# Shaping a minibinder against a GNAT family acetyltransferase

The surface that the binder covers on this GNAT family N-acetyltransferase from Coprobacillaceae has three parts: an acidic loop carrying two tryptophans, an aromatic patch on and beside a helix, and a strand that leads into a polar loop. The minibinder, 74 residues long, meets them with three helices and the loop that joins the first two.

Target sequence: MEVREICLAHVKEISQLFNEIFSREPWNDEWNEEDLSIYMHDLVGNRLSLSIGLYDGDQLIGIALGRIKHWYNGREFWIDEFGIMTDEQSKGLGSQFMDLVVDYTKKRGIDRIMLITEREFPAYYFYQKNGFKEQSSQVVFMKQY

Starting binder: DRLVAEAEAALAILRYLGERGYPAFVSGRSYRRFYDAYRRYRAGEIGEDDPDFNPKKVRSVLAFALRQLARYEQ

Co-folded model of the target and the binder:
């Protein structure tokens, strides 16, 4: 398995995989197709986009979609979406994919990965296990209209 | 409450799998919707007929979690 950078030309394939990972069994709560298209175009193919696909041969089976932030103390890859196709799950594949993403982003001159998750979600424990440190002095503020 | 017990079992299994590198269950809008509905049900804010938290949905999530756990442990 290997990682490759993916781009706007792949957006249809990325959108299909996104649904399979996040909206199919057991959830069965698919996005509105127009809304998903908008969201995927927000993430992929923009000036600061970085979209990384996990490939088994020529088959796309995982995605890490995010944005590069050129900050004053380093370059950051901000992950918005990370997942692997449910049918392609194997012991340790998620950690293997994350290791490949780290290696790829290092070669790209990126210093760290950033993301937002919730402490009550399985993703929290996955990221902890994979060497992420909680930035507990930072908070996310929302003003709802 | 049987619905709560089944939901909590499913959530515990998915957490366990996430800790062991099965990220397909550890992110995304769908998990958030299910977990948020579970919390609202526990708080008495919704009944058993919510589209994101009801006996059919909980049973489906638990069955899925158990299948994934069996696959992981083989």
């Amino acid at each position: 398995m290997e990682v490759r950078e993916i781009c706007l030309a792949h957006v249809k394939e990325i959108s299909q995989l996104f649904n399979e990972i996040f909206s199919r069994e057991p959830w069965n709560d698919e996005w509105n197709e127009e809304d998903l298209s908008i969201y995927m175009h927000d993430l992929v193919g923009n000036r600061l986009s970085l979209s990384i696909g996990l490939y088994d041969g020529d088959q796309l089976i995982g995605i890490a979609l995010g944005r590069i932030k050129h900050w004053y103390n380093g370059r950051e890859f901000w992950i918005d979406e990370f997942g692997i196709m449910t049918d392609e799950q194997s012991k340790g594949l998620g950690s293997q994919f994350m290791d490949l993403v780290v290696d790829y982003t290092k070669k790209r001159g990126i210093d760290r990965i950033m993301l937002i998750t919730e402490r009550e979600f399985p993703a929290y424990y996955f990221y902890q296990k994979n060497g992420f440190k909680e930035q507990s002095s930072q908070v996310v503020f929302m003003k709802q209209y | 409450d049987r619905l709560v017990a089944e939901a909590e079992a499913a959530l515990a299994i998915l957490r366990y799998l996430g800790e062991r590198g099965y990220p397909a269950f550890v992110s995304g809008r769908s998990y958030r919707r299910f977990y948020d509905a579970y919390r609202r049900y526990r708080a008495g804010e919704i009944g058993e007929d919510d589209p994101d938290f009801n006996p059919k949905k909980v049973r489906s999530v638990l069955a899925f979690a158990l299948r994934q756990l069996a696959r992981y442990e083989q």

All structures and binding outcomes here are predictions, and none has been checked by experiment. Each step makes one or more mutations in the parent sequence, meaning the best binder so far.

## Helix 2 and the target's Glu120

Step 1. With Tyr35→Lys in place, the binder is predicted to roughly match the parent sequence. Tyr35, in helix 2, hydrogen-bonds to the target's Glu120 and rests against that residue and Phe121. Lysine replaces these contacts with a salt bridge to Glu120, apparently an even trade. The parent keeps its tyrosine.

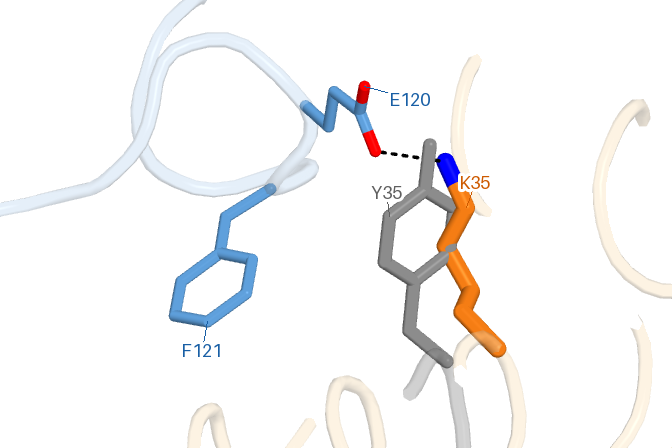
Tyr35→Lys beside target Glu120 and Phe121, with the old side chain gray, the new one orange and the target's residues blue. Here and below, any dashes link polar atoms that lie close in one sampled model; the text counts only contacts that most of the models share.

Step 2. For Tyr35→Glu, predicted binding to the target is lower, and the mutation is dropped. The variant has no reliably modelled position, so its contacts are unknown. Since tyrosine and lysine both serve here, the likely trouble is a negative charge facing the target's Glu120.

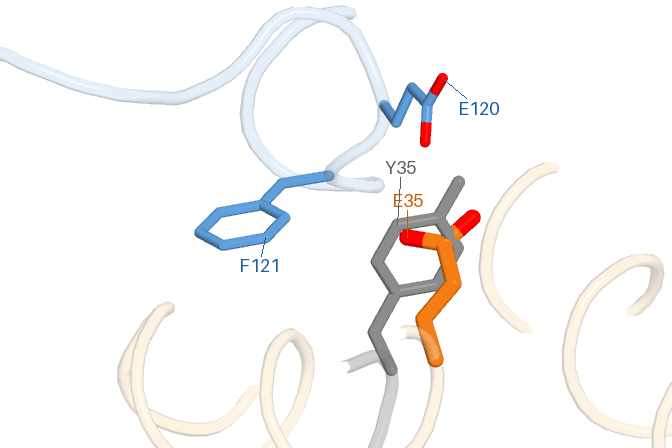
Tyr35→Glu beside target Glu120 and Phe121.

## The binder's central loop and the helices around it

Step 3. Gly18→Ala + Pro23→Ala makes the binder a better predicted partner for the target. In helix 1, Gly18 only grazes the target's Pro122 and Phe126, whereas alanine's methyl group packs against both. In the loop, Pro23 lies on the target's Ile84, Gly94 and Phe126. Ala23 keeps Ile84, adds Phe82 and forms a backbone hydrogen bond to target Gln89, plausibly helped by the amide hydrogen that proline lacks. Both mutations enter the parent sequence, though their contributions cannot be separated.

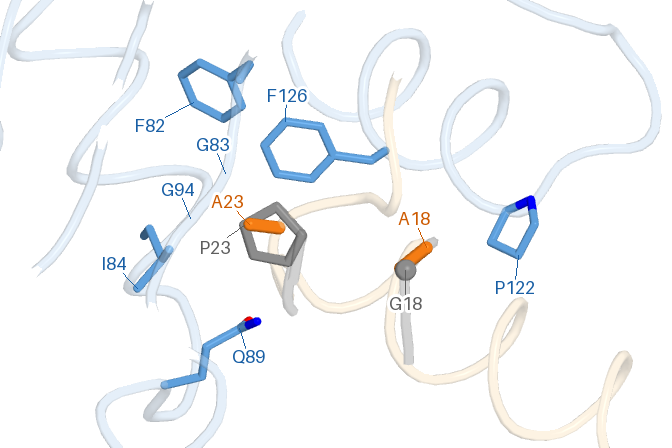
Gly18→Ala + Pro23→Ala among target Phe82, Ile84, Gln89, Pro122 and Phe126.

Step 4. The Ser27→Arg change is predicted to hurt binding. This loop serine has no consistent partner in the parent, and arginine lies against the target's Glu81 without forming a salt bridge. A long, charged side chain may cost more to accommodate here than that contact repays. Serine stays.

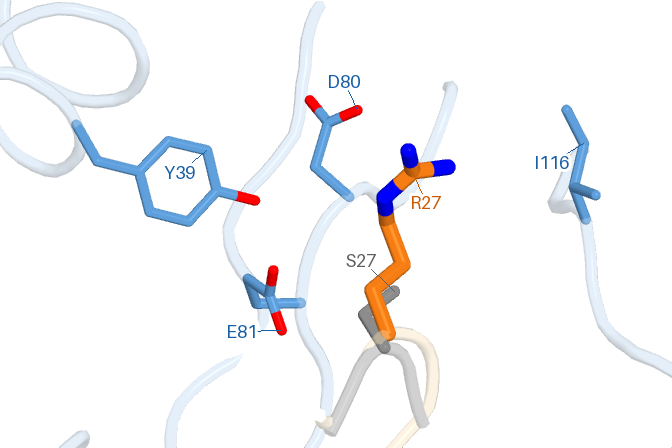
Ser27→Arg near target Tyr39, Asp80, Glu81 and Ile116.

Step 5. The Tyr72→Asp variant is expected to bind more strongly than the parent sequence, and replaces it. Tyr72, in helix 3, leans on the target's Lys91, which aspartate scarcely reaches. The binder's Arg20 now lies along Lys91, despite their like charges, and makes a backbone-to-backbone hydrogen bond with target Gly92. Removing the ring may let Arg20 settle in, while the added acid may ease the local positive charge.

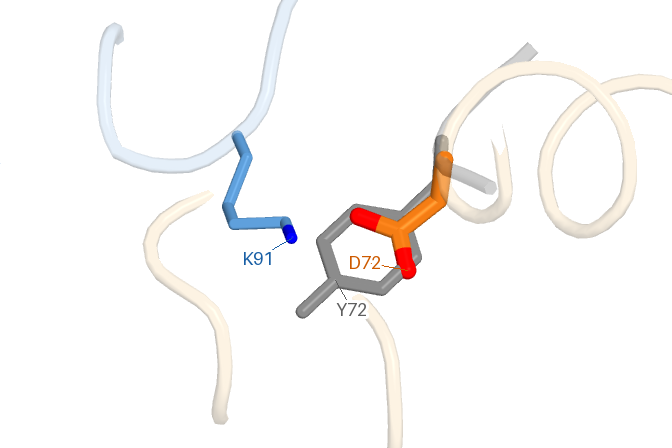
Tyr72→Asp beside target Lys91.

Step 6. In the modelled complex, Glu19→Gln + Arg20→Tyr + Phe34→Val sharply reduces affinity and is discarded. In the parent, Glu19 only brushes the target's Tyr125 and Lys129, Arg20 engages its Lys91 and Gly92, and Phe34 rests on its Trp27. The variant cannot be placed with confidence. Losing the arginine or the aromatic ring could matter, but neither loss is tested alone.

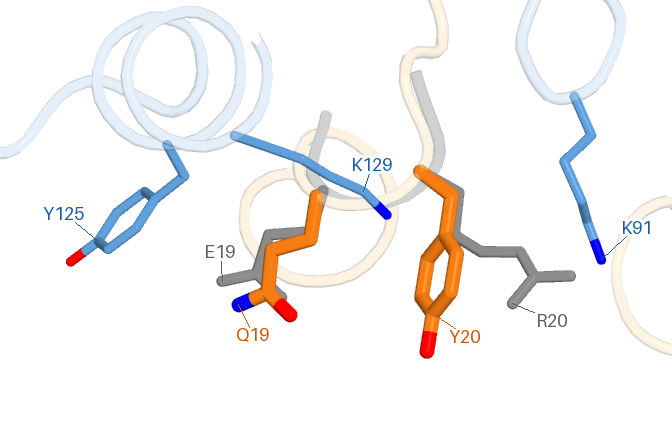
Glu19→Gln + Arg20→Tyr near target Lys91, Tyr125 and Lys129.

Step 7. With Arg15→Asp + Ala23→Leu + Phe25→Ser in place, the binder is predicted to fall far short of the parent sequence, which stands. Arg15 normally lies on the target's Tyr125, Ala23 on its Phe82 and Ile84, and Phe25 on its Thr86 and Gln89. No dependable arrangement emerges for the variant. Leucine may crowd the target's strand, while the two shorter side chains may give up packing.

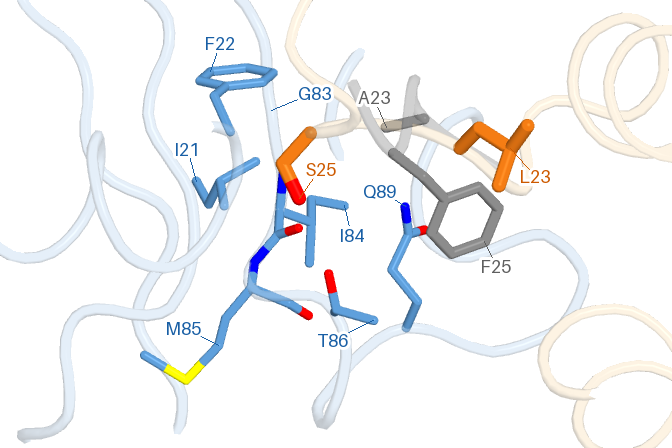
Ala23→Leu + Phe25→Ser, laid onto the parent's pose, near target Ile21, Phe22, Ile84, Thr86 and Gln89.

Step 8. For Ala18→Phe + Ser27→Phe + Phe64→Lys, computed binding is far lower, and nothing is kept. In the parent, Ala18 fits against the target's Pro122 and Phe126, Ser27 now touches its Phe22, and Phe64 covers its Pro26 and Thr86. The variant's placement is uncertain. Rings may overfill the two small sites, and lysine may be a poor substitute for a hydrophobic face.

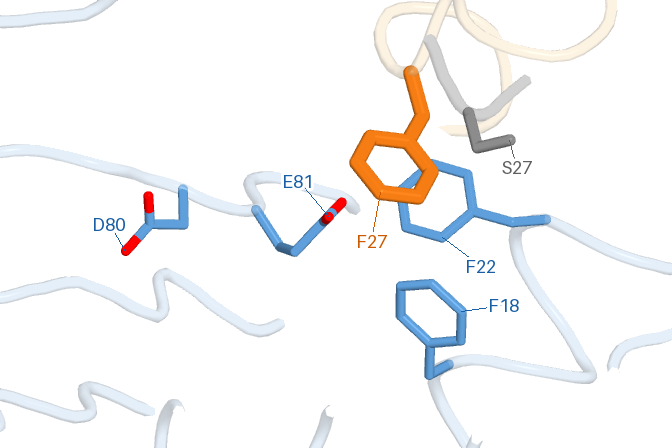
Ser27→Phe, laid onto the parent's pose, near target Phe18, Phe22, Asp80 and Glu81.

Step 9. Ala24→Pro makes the binder hold the target better in the prediction, and is carried forward. Alanine makes only glancing contacts, whereas proline packs against the target's Phe82, Ala123 and Phe126. Its ring probably fills a hydrophobic hollow between strand and helix, and its restricted backbone may also steady the loop. Nearby, the binder's Ala18 shifts from target Pro122 to Tyr125.

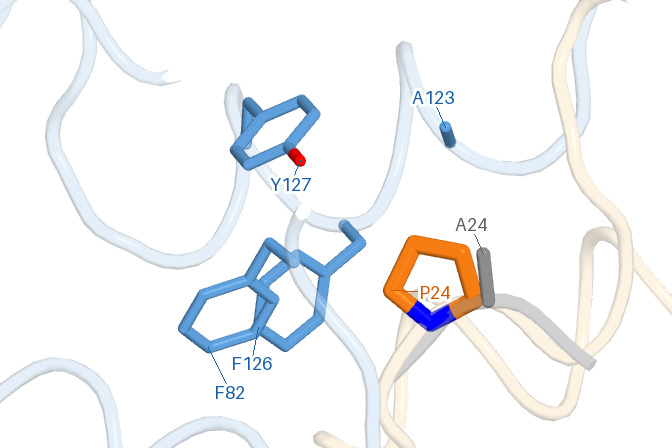
Ala24→Pro among target Phe82, Ala123, Phe126 and Tyr127.

## Along the target's acidic loop and aromatic patch

Step 10. The Leu14→Ala + Arg33→Glu change badly hurts predicted binding and is set aside. Leu14 spans the target's Trp27 and Pro122, but alanine reaches only Pro122. Arg33 forms a salt bridge with the target's Asp29, where glutamate instead brings two negative charges together. The binder's Phe25 also loses its packing. Both repulsion and reduced hydrophobic contact may contribute.

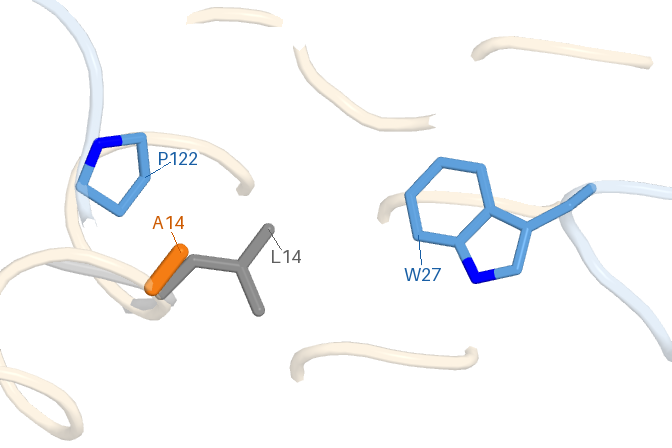
Leu14→Ala beside target Trp27 and Pro122.

Step 11. The Leu11→Phe + Arg15→Lys + Arg20→Gln variant is expected to bind about on par with the parent sequence, which is retained. Neither residue at position 11 has a lasting target contact, and Lys15 lies on the target's Tyr125 as arginine does. Gln20 keeps the backbone bond to target Gly92 but sheds both the packing and the repulsion with Lys91, which now forms a salt bridge with the binder's Asp72. These changes appear to balance.

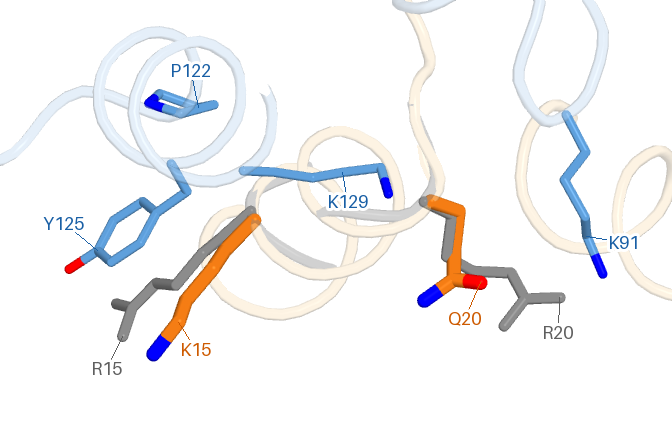
Arg15→Lys + Arg20→Gln near target Lys91, Pro122, Tyr125 and Lys129.

Step 12. Ala23→Asn + Tyr35→Ser greatly reduces computed affinity and is not adopted. There is no trustworthy model of the new contacts. Asparagine may force a larger, polar group against the target's Phe82 and Ile84, where alanine fits, and serine is probably too short to keep tyrosine's hydrogen bond to target Glu120.

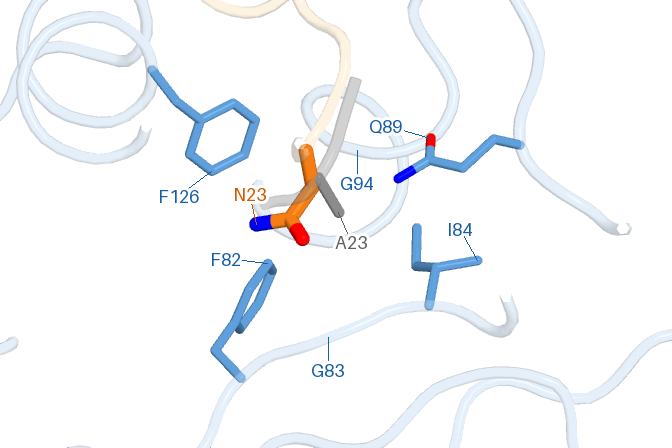
Ala23→Asn among target Phe82, Ile84, Gln89 and Phe126.

Step 13. With Ala18→Leu + Glu19→Ile in place, the binder is predicted to underperform the parent sequence, so neither is kept. Ala18 contacts the target's Tyr125 and Phe126, and leucine its Pro122 and Phe126. Ile19 settles on Tyr125, which glutamate hardly meets, but the binder's Phe25 leaves target Thr86. Added bulk on helix 1 may disturb the seating of the loop.

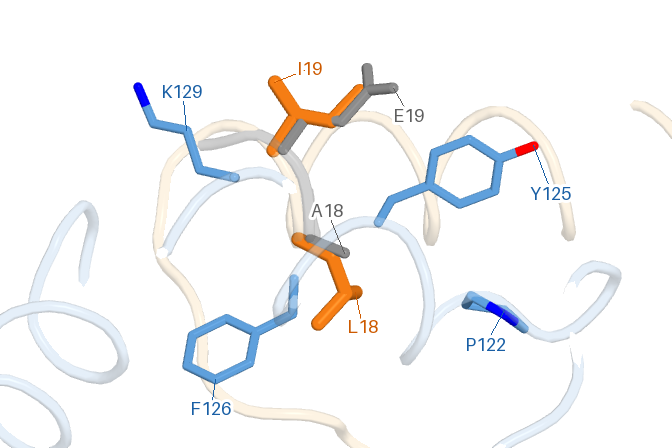
Ala18→Leu + Glu19→Ile beside target Pro122, Tyr125, Phe126 and Lys129.

Step 14. For Arg15→Lys + Gly28→Ala + Ser30→Ala, predicted binding is higher, and all three join the parent sequence. Position 15 stays on the target's Tyr125, and position 28 still only skims its Phe121. Ala30 keeps serine's packing on target Trp27 and Asp29 but loses the hydrogen bond to Asp29, while the binder's Arg29 gains one to the backbone of target Glu30. The contacts explain little here. Alanine favors helices more than glycine or serine does, so helix 2 may be better preformed.

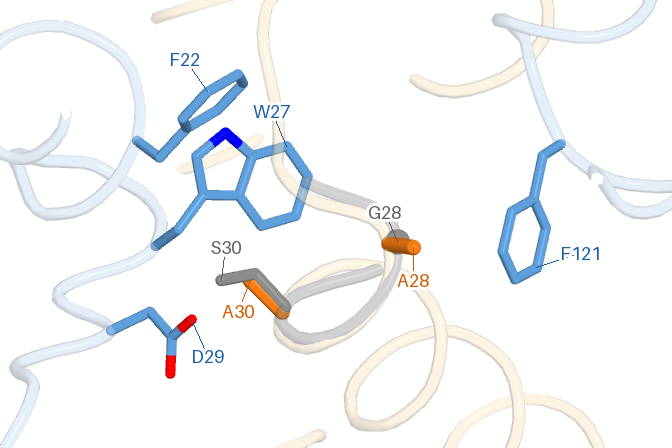
Gly28→Ala + Ser30→Ala near target Phe22, Trp27, Asp29 and Phe121.

## The target's polar loop and Trp27

Step 15. Gln68→Ser makes the binder a weaker predicted partner, and glutamine stays. This helix 3 residue makes only slight contact with the target's Thr86, and serine has no steady contact at all. Yet the binder's Phe25 and Arg71 both lose their hold on Thr86, which suggests that glutamine helps position them.

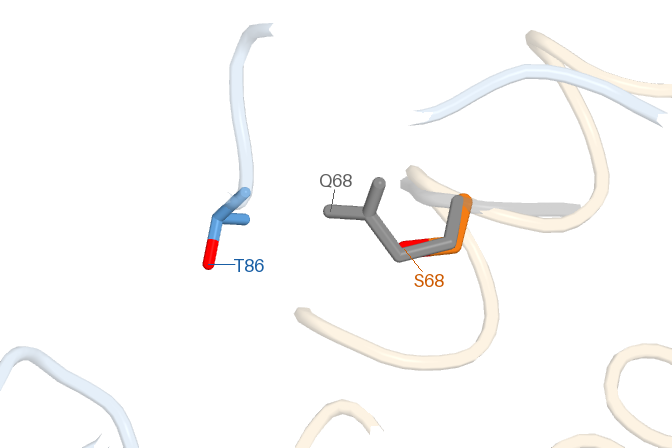
Gln68→Ser beside target Thr86.

Step 16. The Leu14→Phe + Val26→Asn + Glu73→Leu change is predicted to hurt binding and is dropped. Position 14 still contacts the target's Trp27 and Pro122, position 26 still lies on Trp27, and position 73 still has no regular partner. The binder's Phe25 even gains a backbone hydrogen bond to that tryptophan. The contacts do not account for the decline.

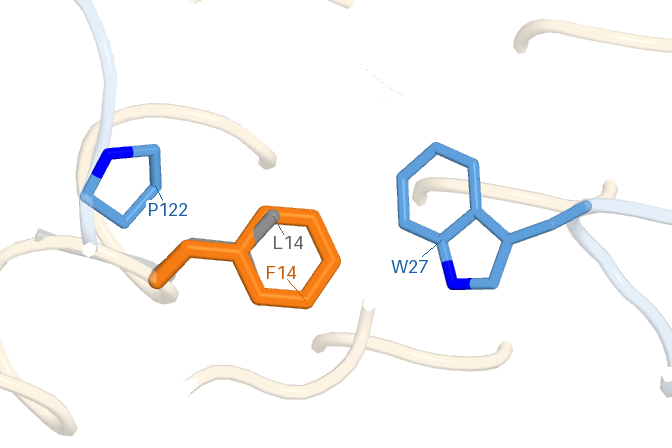
Leu14→Phe beside target Trp27 and Pro122.

Step 17. The Tyr22→Val variant is expected to bind far more weakly than the parent sequence. Tyr22 stretches along the target's Gln89, Ser90 and Lys91 and hydrogen-bonds to the Lys91 backbone. Valine, short and without a hydroxyl, hardly reaches this loop. The binder's Arg20 also loses target Lys91 and Gly92, and its Ala23 loses target Phe82. Tyrosine appears to anchor the whole segment, and it stays.

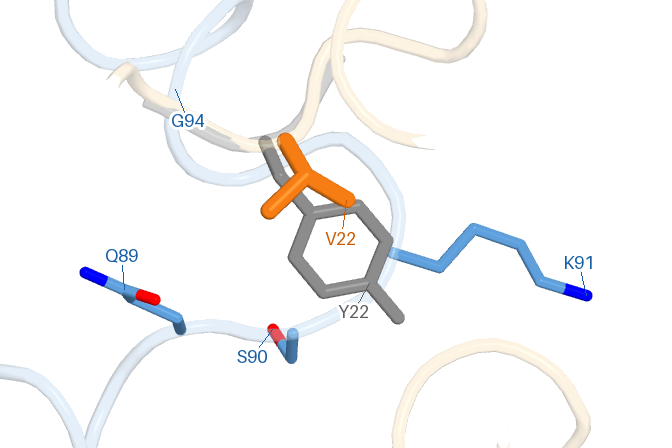
Tyr22→Val beside target Gln89, Ser90, Lys91 and Gly94.

Step 18. In the modelled complex, Arg71→Glu reduces affinity. From helix 3, arginine hydrogen-bonds to the backbone of the target's Thr86, Asp87 and Gln89. Glutamate makes no lasting contact, presumably because it cannot donate hydrogen bonds to backbone carbonyls. The parent keeps arginine.

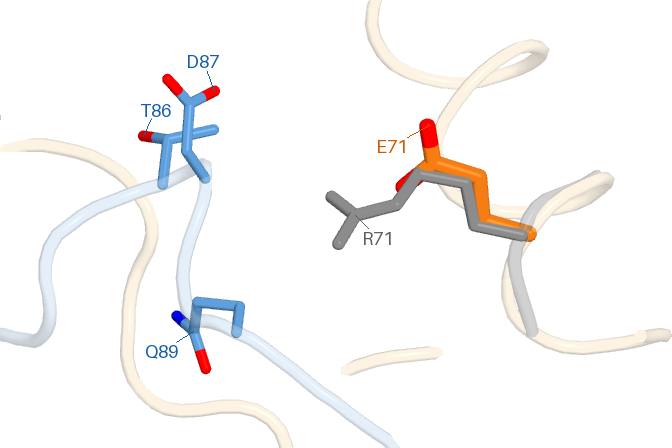
Arg71→Glu beside target Thr86, Asp87 and Gln89.

## The interface as a whole

The best design is the one from step 14, carrying Arg15→Lys + Gly18→Ala + Pro23→Ala + Ala24→Pro + Gly28→Ala + Ser30→Ala + Tyr72→Asp. It is predicted to bind far better than the starting binder, with a confidently modelled interface.

Final binder: DRLVAEAEAALAILKYLAERGYAPFVSARAYRRFYDAYRRYRAGEIGEDDPDFNPKKVRSVLAFALRQLARDEQ

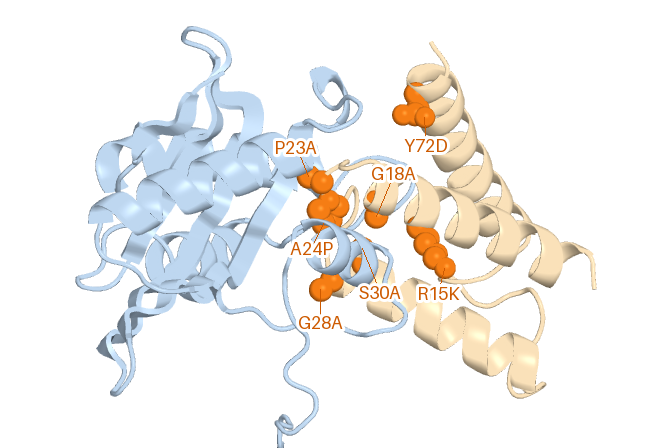
The final complex, with the target pale blue, the binder pale orange and the side chains that differ from the start as orange spheres.

The predictions favor a binder whose central loop fits closely. Single mutations support tyrosine at 22, along the target's polar loop, and proline at 24, against its Phe82, Ala123 and Phe126. On helix 3 they support Arg71 as a donor to the target's backbone, Gln68 nearby, and aspartate over tyrosine at 72. Binder position 35 takes tyrosine or lysine, either of which can pair with the target's Glu120.

Combined mutations point, less firmly, to alanine at binder positions 18, 23, 28 and 30, to Leu14, Phe25, Phe34 and Phe64 for hydrophobic packing, and to Arg33 opposite the target's Asp29. The predictions disfavor glutamate at binder positions 35 and 71, and probably 33, as well as shortening Tyr22 to valine. They also argue against large side chains at 27, and probably at 18 and 23, where small residues seem to let the binder sit close.